Q: What is the target, and where does the binder sit?

A: It is argininosuccinate lyase from Sordariomycetes fungi, possibly just one domain of the enzyme. The site lies mostly along the helix that ends the target chain, where hydrophobic side chains alternate with charged ones. Every structure and binding outcome here is a prediction, and nothing has been measured.

Q: The target sequence is: MATSNANAPAEGGIDPLMHKYNASISYDKLLYKEDILGSIAFARANAKSGIISDDEFIEIERGLWEVLKEWDTDTFTIRPNDEDIHTANERRLGEIIGKAIAGKLHTGRSRNEQVVCDMRMWLRERIYEIDKQLVAFLRVIIARAESDM

The starting design, a 94-residue minibinder, is: PPPPPSPNESPDERILRMYKRNLEEIERFRKRLRARDAAFLAGDDDDDDDDDDDDDDDNLDAYIYFFIARLELLVAAILFLAYLQFQRRRRRRR

How do they meet?

A: Two binder helices lie along the site. The first pairs Lys20, Glu27, Arg34 and Asp37 with the target's Glu146, Arg139, Glu125 and Arg124, respectively. The second covers a hydrophobic stripe that includes the target's Ile127, Leu134, Phe137, Leu138 and Ile141. Between the helices, an acidic binder loop places Asp58 against the target's Arg120 and Arg124. This design is the first reference, and a mutant replaces the reference only by outranking it.

Q: What does Arg34Glu/Arg70Lys do to the binder?

A: It ranks lower, so the reference stays. Arg34, in the first helix, forms a salt bridge with the target's Glu125 and rests on Tyr128, while Arg70, in the second, pairs with Asp131 and touches Leu134. The mutant has no reliable predicted pose. Repulsion between the new glutamate and Glu125 is a plausible cause, since lysine at least keeps its charge, but the two effects cannot be separated.

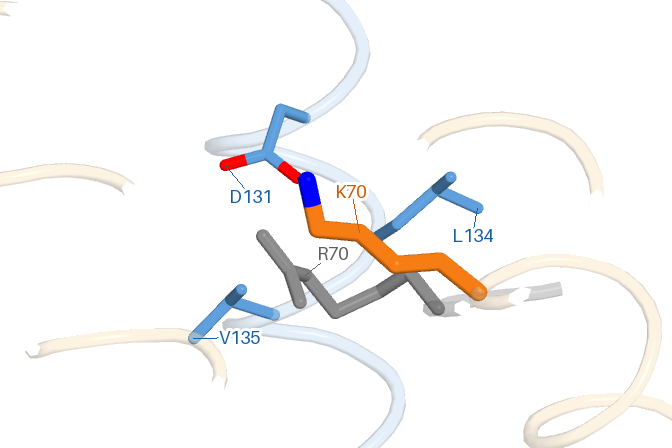
Arg70Lys near the target's Asp131, Leu134 and Val135, with the old side chain in gray, the new one in orange and target residues in blue. The close-ups each come from a single predicted structure, whose polar contacts are dashed; the text counts only contacts that most of the models share.

Q: And Asp56Tyr/Asp57Phe, in the loop?

A: The ranking is about the same, and neither is kept. The aspartates have no lasting contact with the target. Tyr56 lies against the target's Met121 and Arg124 and hydrogen-bonds to the latter, and Phe57 makes a backbone hydrogen bond with Arg120. However, the binder's Asp58 loses its salt bridge to Arg120 and some of its hold on Arg124, so gains and losses may cancel.

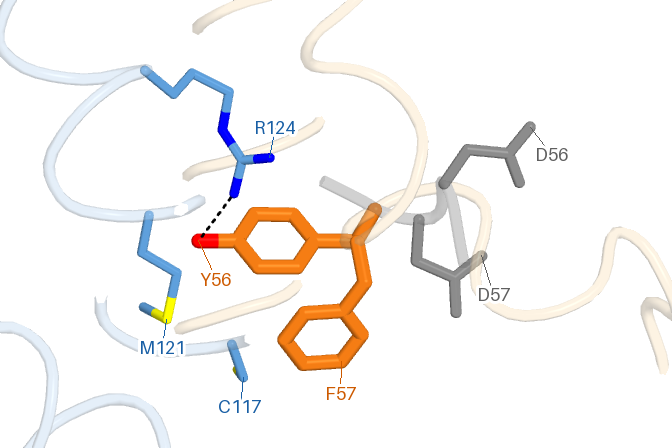
Asp56Tyr/Asp57Phe near the target's Cys117, Met121 and Arg124, with the old binder overlaid on the new pose.

Q: How does Leu16Ala fare?

A: It is predicted to weaken binding and is dropped. Leu16, early in the first helix, sits against the target's Glu146 and Met149, whereas alanine only grazes them and Ile142. The binder's Lys20 gains packing against Glu146, but its Leu71 loses the target's Leu134. A methyl group is probably too small to fill the space leucine leaves.

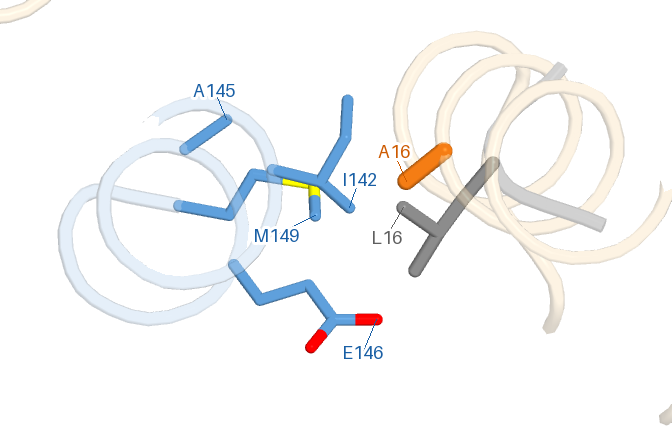
Leu16Ala beside the target's Ile142, Ala145, Glu146 and Met149.

Q: What about Ile26Val/Arg34Val/Leu41Phe, all in the first helix?

A: This mutant underperforms in silico and is set aside. In the reference, Ile26 brushes the target's Val135 and Leu138, Arg34 pairs with Glu125, and Leu41 touches Leu37 and makes a backbone hydrogen bond with Arg44. Again, no dependable pose emerges. Both mutants lacking a pose also lack Arg34, which suggests its salt bridge matters, though other substitutions accompany each.

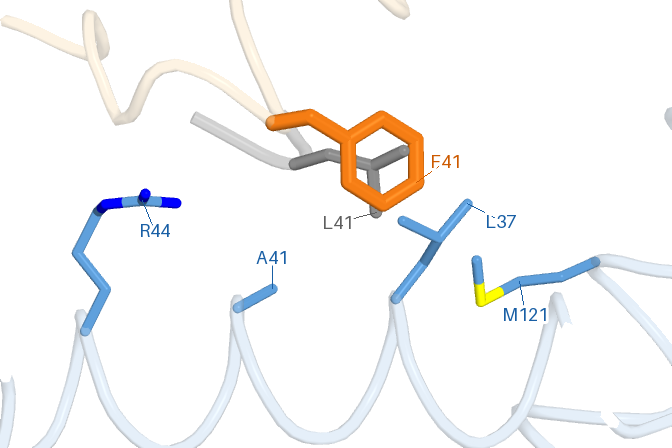
Leu41Phe near the target's Leu37, Ala41, Arg44 and Met121.

Q: What happens with Leu74Val?

A: It ranks higher and becomes the reference. Leu74, midway along the second helix, contacts the target's Phe137 and Leu138, while valine settles against Leu134 and Phe137. Farther along, the binder's Phe80 gains contact with the target's Met149. The shorter side chain, still hydrophobic, may let the helix sit more snugly on the stripe.

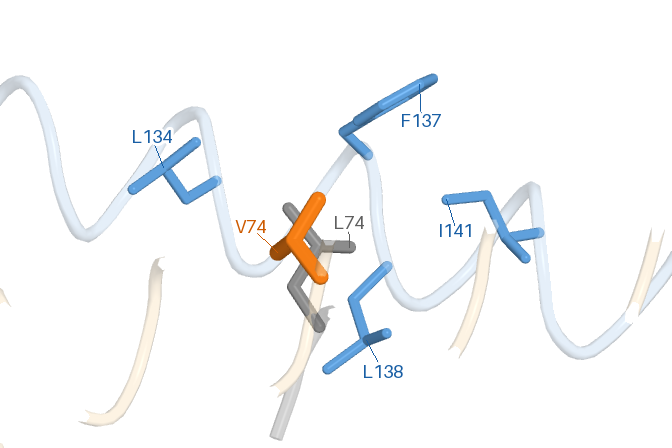
Leu74Val among the target's Leu134, Phe137, Leu138 and Ile141.

Q: And Phe66Val/Leu84Val, in the same helix?

A: The pair is predicted to strengthen binding, and both join Val74 in the reference. Phe66 has no persistent target contact, and Val66 only skims Asp131. At position 84, contact shifts from the target's Ala145 and Met149 to Asp148 and Met149. The binder's Gln85 gains packing against Asp148, while its Lys20 and Phe67 lose Ile142 and Ile127, respectively. Less bulk may improve the fit, but neither substitution can be credited alone.

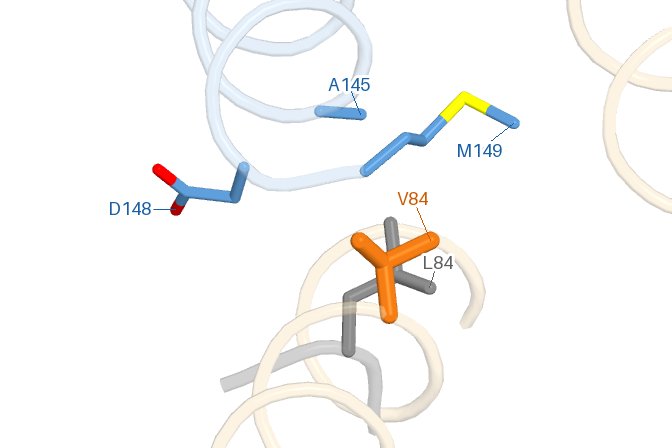
Leu84Val beside the target's Ala145, Asp148 and Met149.

Q: What comes of Leu60Tyr/Leu71Trp?

A: The mutant ranks lower and is not kept. Leu60, at the start of the second helix, nestles against the target's Arg120, Leu123 and Arg124, but tyrosine finds no stable contact. The nearby binder residue Asp58 also loses its hold on Arg120 and its backbone hydrogen bond with Arg124. Trp71 touches the target's Leu134 just as leucine does, so the likelier problem is a ring too large for position 60.

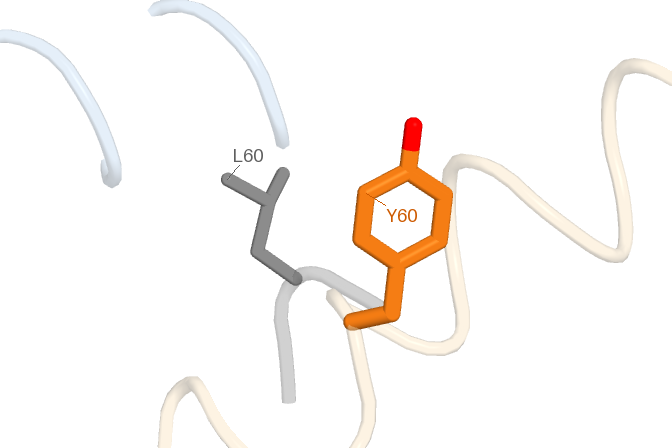
Leu60Tyr, with the old binder overlaid on the new pose and no target residue near enough to draw.

Q: How about Tyr63Asp/Arg88Tyr?

A: It ranks far lower, leaving the reference in place. Tyr63, in the second helix, spreads across the target's Arg124, Ile127 and Tyr128, and aspartate exchanges all that for a salt bridge with Arg124. At the helix's far end, Tyr88 still touches the target's Asp148 but cannot form arginine's salt bridge. The binder's Phe67 regains Ile127, yet Asp58 again loses Arg120 and its backbone bond with Arg124. The new charge pair apparently cannot repay these losses, though each substitution's share is unknown.

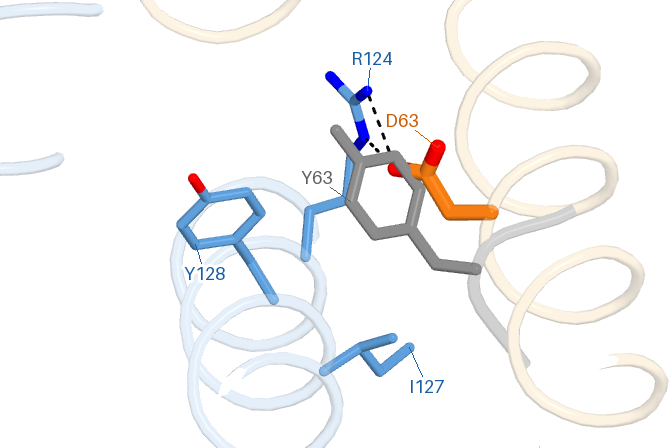
Tyr63Asp near the target's Arg124, Ile127 and Tyr128.

Q: What does Glu13Leu/Arg88Lys give?

A: Predicted binding is essentially unchanged, so neither is adopted. Glu13, at the start of the first helix, scarcely reaches the target's Met149, and leucine makes fuller contact without evident benefit. Lys88 preserves both the packing and the salt bridge with the target's Asp148, suggesting that either positive side chain serves.

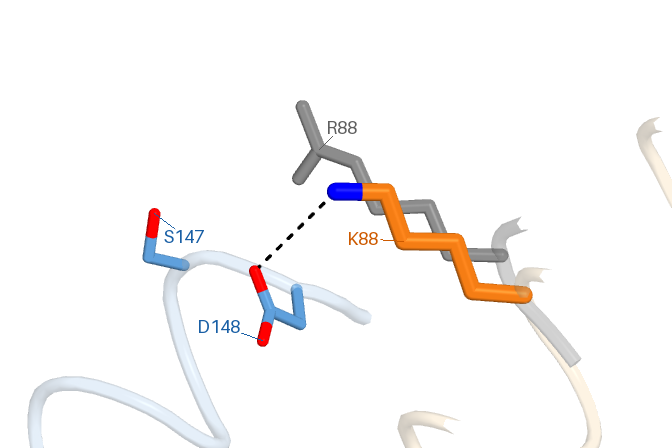
Arg88Lys beside the target's Ser147 and Asp148.

Q: And Tyr19Ile/Arg30Leu/Ala82Arg?

A: It outperforms the reference in silico, and all three are carried forward. In the first helix, Ile19 keeps tyrosine's contact with the target's Ile142. Arg30 touches the target's Tyr128 and Lys132, hydrogen-bonds to the Tyr128 backbone and pairs with Asp131, whereas leucine simply lies against Tyr128 and Asp131. Position 82, in the second helix, has no regular target contact either way.

The binder's Lys20, Leu23 and Ile78 gain contact with Ile142, Val135 and Phe137, respectively, while its Leu16 loses Met149 and Tyr63 loses Tyr128. Compact hydrophobic side chains may seat the first helix better, but no substitution is isolated.

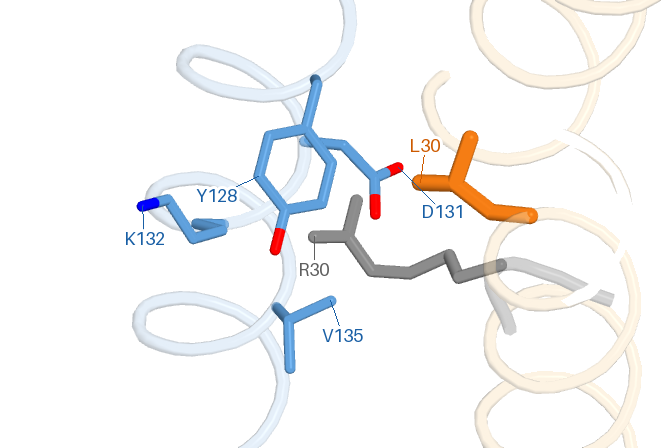
Arg30Leu near the target's Tyr128, Asp131, Lys132 and Val135.

Q: What is the effect of Asp57Phe/Arg88Lys?

A: It ranks level with the reference, which stands. Loop position 57 makes no sustained target contact with either side chain, and Lys88 again takes over arginine's pairing with the target's Asp148.

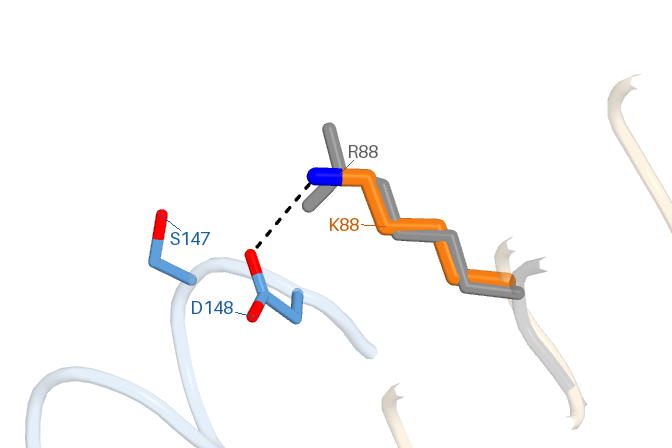
Arg88Lys with the target's Ser147 and Asp148.

Q: How does Arg21Asn/Leu23Asn/Asp37Asn do?

A: It performs comparably in silico and is not retained. All three lie in the first helix, where position 21 stays clear of the target. Position 23 moves from the target's Val135 to Leu138, and Asn37 touches Arg124 without aspartate's salt bridge. The binder's Leu71 also picks up Leu134. That salt bridge seems dispensable here, perhaps because the binder's Asp58 also pairs with Arg124.

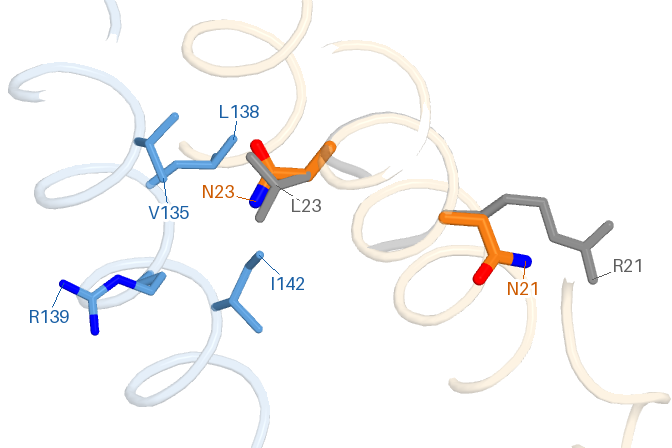
Leu23Asn and Arg21Asn, with the target's Val135, Leu138, Arg139 and Ile142.

Q: And Ala42Phe/Asp45Tyr?

A: The ranking hardly moves, so the reference holds. Ala42, at the end of the first helix, grazes the target's Arg44, while phenylalanine reaches Leu37 and Trp65. In the loop, Asp45 has no firm contact and tyrosine just brushes the target's Lys48. Extra aromatic surface at this edge appears to add little.

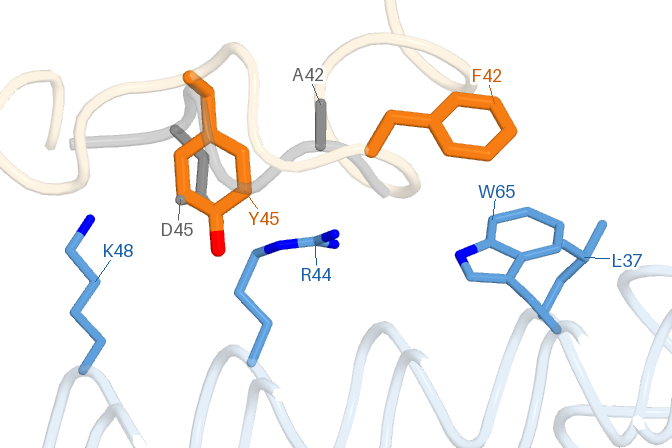
Ala42Phe/Asp45Tyr near the target's Leu37, Arg44, Lys48 and Trp65.

Q: What about Ile78Val/Arg88Lys?

A: No real change in binding is predicted, and neither is kept. Val78, in the second helix, meets the target's Phe137 as isoleucine does, and Lys88 maintains the Asp148 salt bridge. The binder's Ala42 gains a backbone hydrogen bond with the target's Arg44. Both substitutions preserve the local chemistry, which fits the outcome.

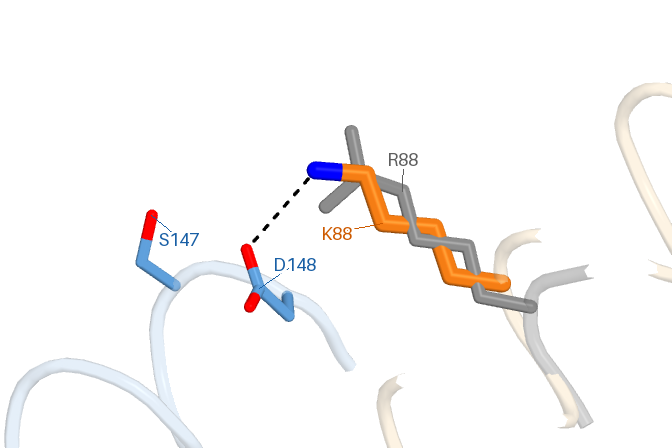
Arg88Lys next to the target's Ser147 and Asp148.

Q: What does Leu23Ile/Arg70Ser do?

A: It ranks about equally and is passed over. Position 23 shifts from the target's Val135 to Leu138 and Arg139. Arg70 pairs with the target's Asp131 and stretches across Leu134, Val135 and Leu138, while serine keeps only Leu134 and a hydrogen bond to Asp131. The binder's Tyr63 gains Tyr128 and its Phe67 gains Ile127 and Leu134, possibly compensating, although Ile78 loses Phe137. This tolerance adds to the suspicion that Arg34Glu drove the decline of Arg34Glu/Arg70Lys.

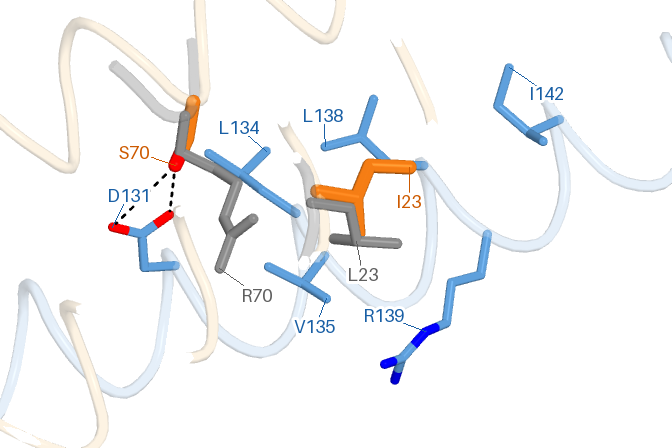
Arg70Ser and Leu23Ile near the target's Asp131, Leu134, Val135, Leu138, Arg139 and Ile142.

Q: And Pro3Asp/Asp12Asn/Asp47Glu?

A: Its standing in silico is much the same, so none is adopted. Loop positions 3 and 47 have no consistent target contact before or after. Asn12, in the first helix, meets the target's Met149 more fully than aspartate does, and the binder's Leu71 gains Leu134, but neither gain shows in the ranking.

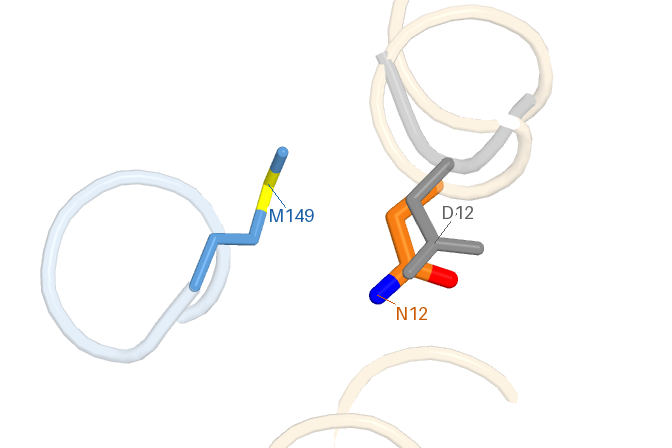
Asp12Asn beside the target's Met149.

Q: How does Asp57Phe fare alone?

A: It leaves predicted binding about where it is and is not kept. Neither side chain engages the target steadily, so this loop position seems indifferent to the swap from charge to ring.

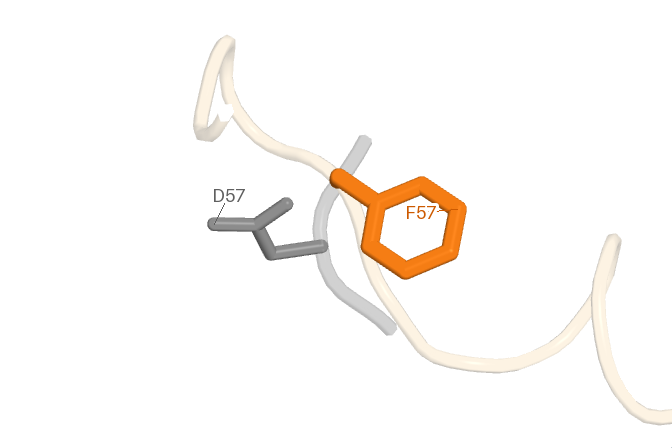
Asp57Phe, with no target residue near enough to draw.

Q: What about Glu25Ala?

A: It ranks alongside the reference, which remains. This first-helix position has no lasting target contact as glutamate or alanine, so there is probably little to gain or lose.

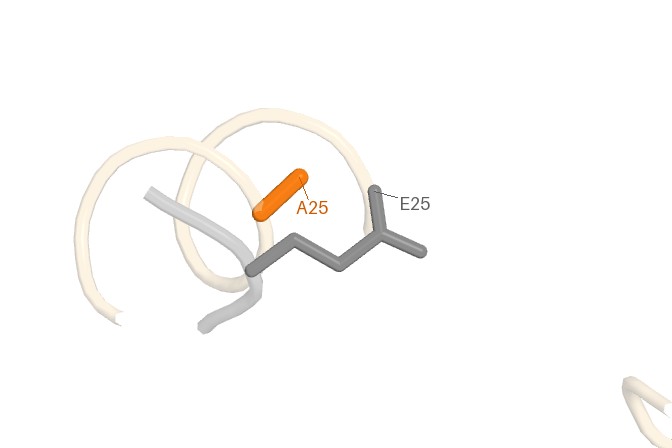
Glu25Ala, with no target residue within drawing range.

Q: Which design is best overall?

A: The one carrying Tyr19Ile/Arg30Leu/Phe66Val/Leu74Val/Ala82Arg/Leu84Val. It ranks far higher than the starting design, and its interface is predicted with confidence.

Its sequence is: PPPPPSPNESPDERILRMIKRNLEEIERFLKRLRARDAAFLAGDDDDDDDDDDDDDDDNLDAYIYVFIARLELVVAAILFLRYVQFQRRRRRRR

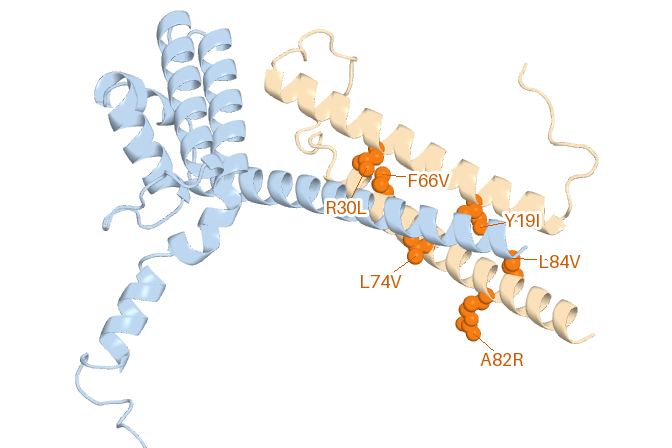
The whole final complex, with the target in pale blue, the binder in pale orange and side chains that differ from the start as orange spheres.

Q: What does this target want from a binder?

A: The predictions favor compact hydrophobic side chains along the target's last helix. The clearest case is the binder's Val74 against Leu134, Phe137 and Leu138. Ile19 on Ile142, Leu30 on Tyr128 and Val84 on Met149 fit the pattern, though each arrives with other substitutions. Some bulk is still needed: position 16 prefers leucine to alanine, and the better designs keep Leu60 and Tyr63 over the target's Leu123, Arg124 and Ile127.

Around that core, the predictions favor matched charges, with the binder's Arg34 facing Glu125, Asp58 facing Arg120 and Arg124, and arginine or lysine at 88 facing Asp148. Lys20 and Glu27 also retain their salt bridges, although neither is varied, while those at positions 30, 37 and 70 appear negotiable.

They argue against shrinking Leu16 and, less directly, against replacing Arg34, putting a large ring at 60, trading Tyr63 for an acid or removing the charge at 88. Added aromatics in and beside the loop bring no predicted gain.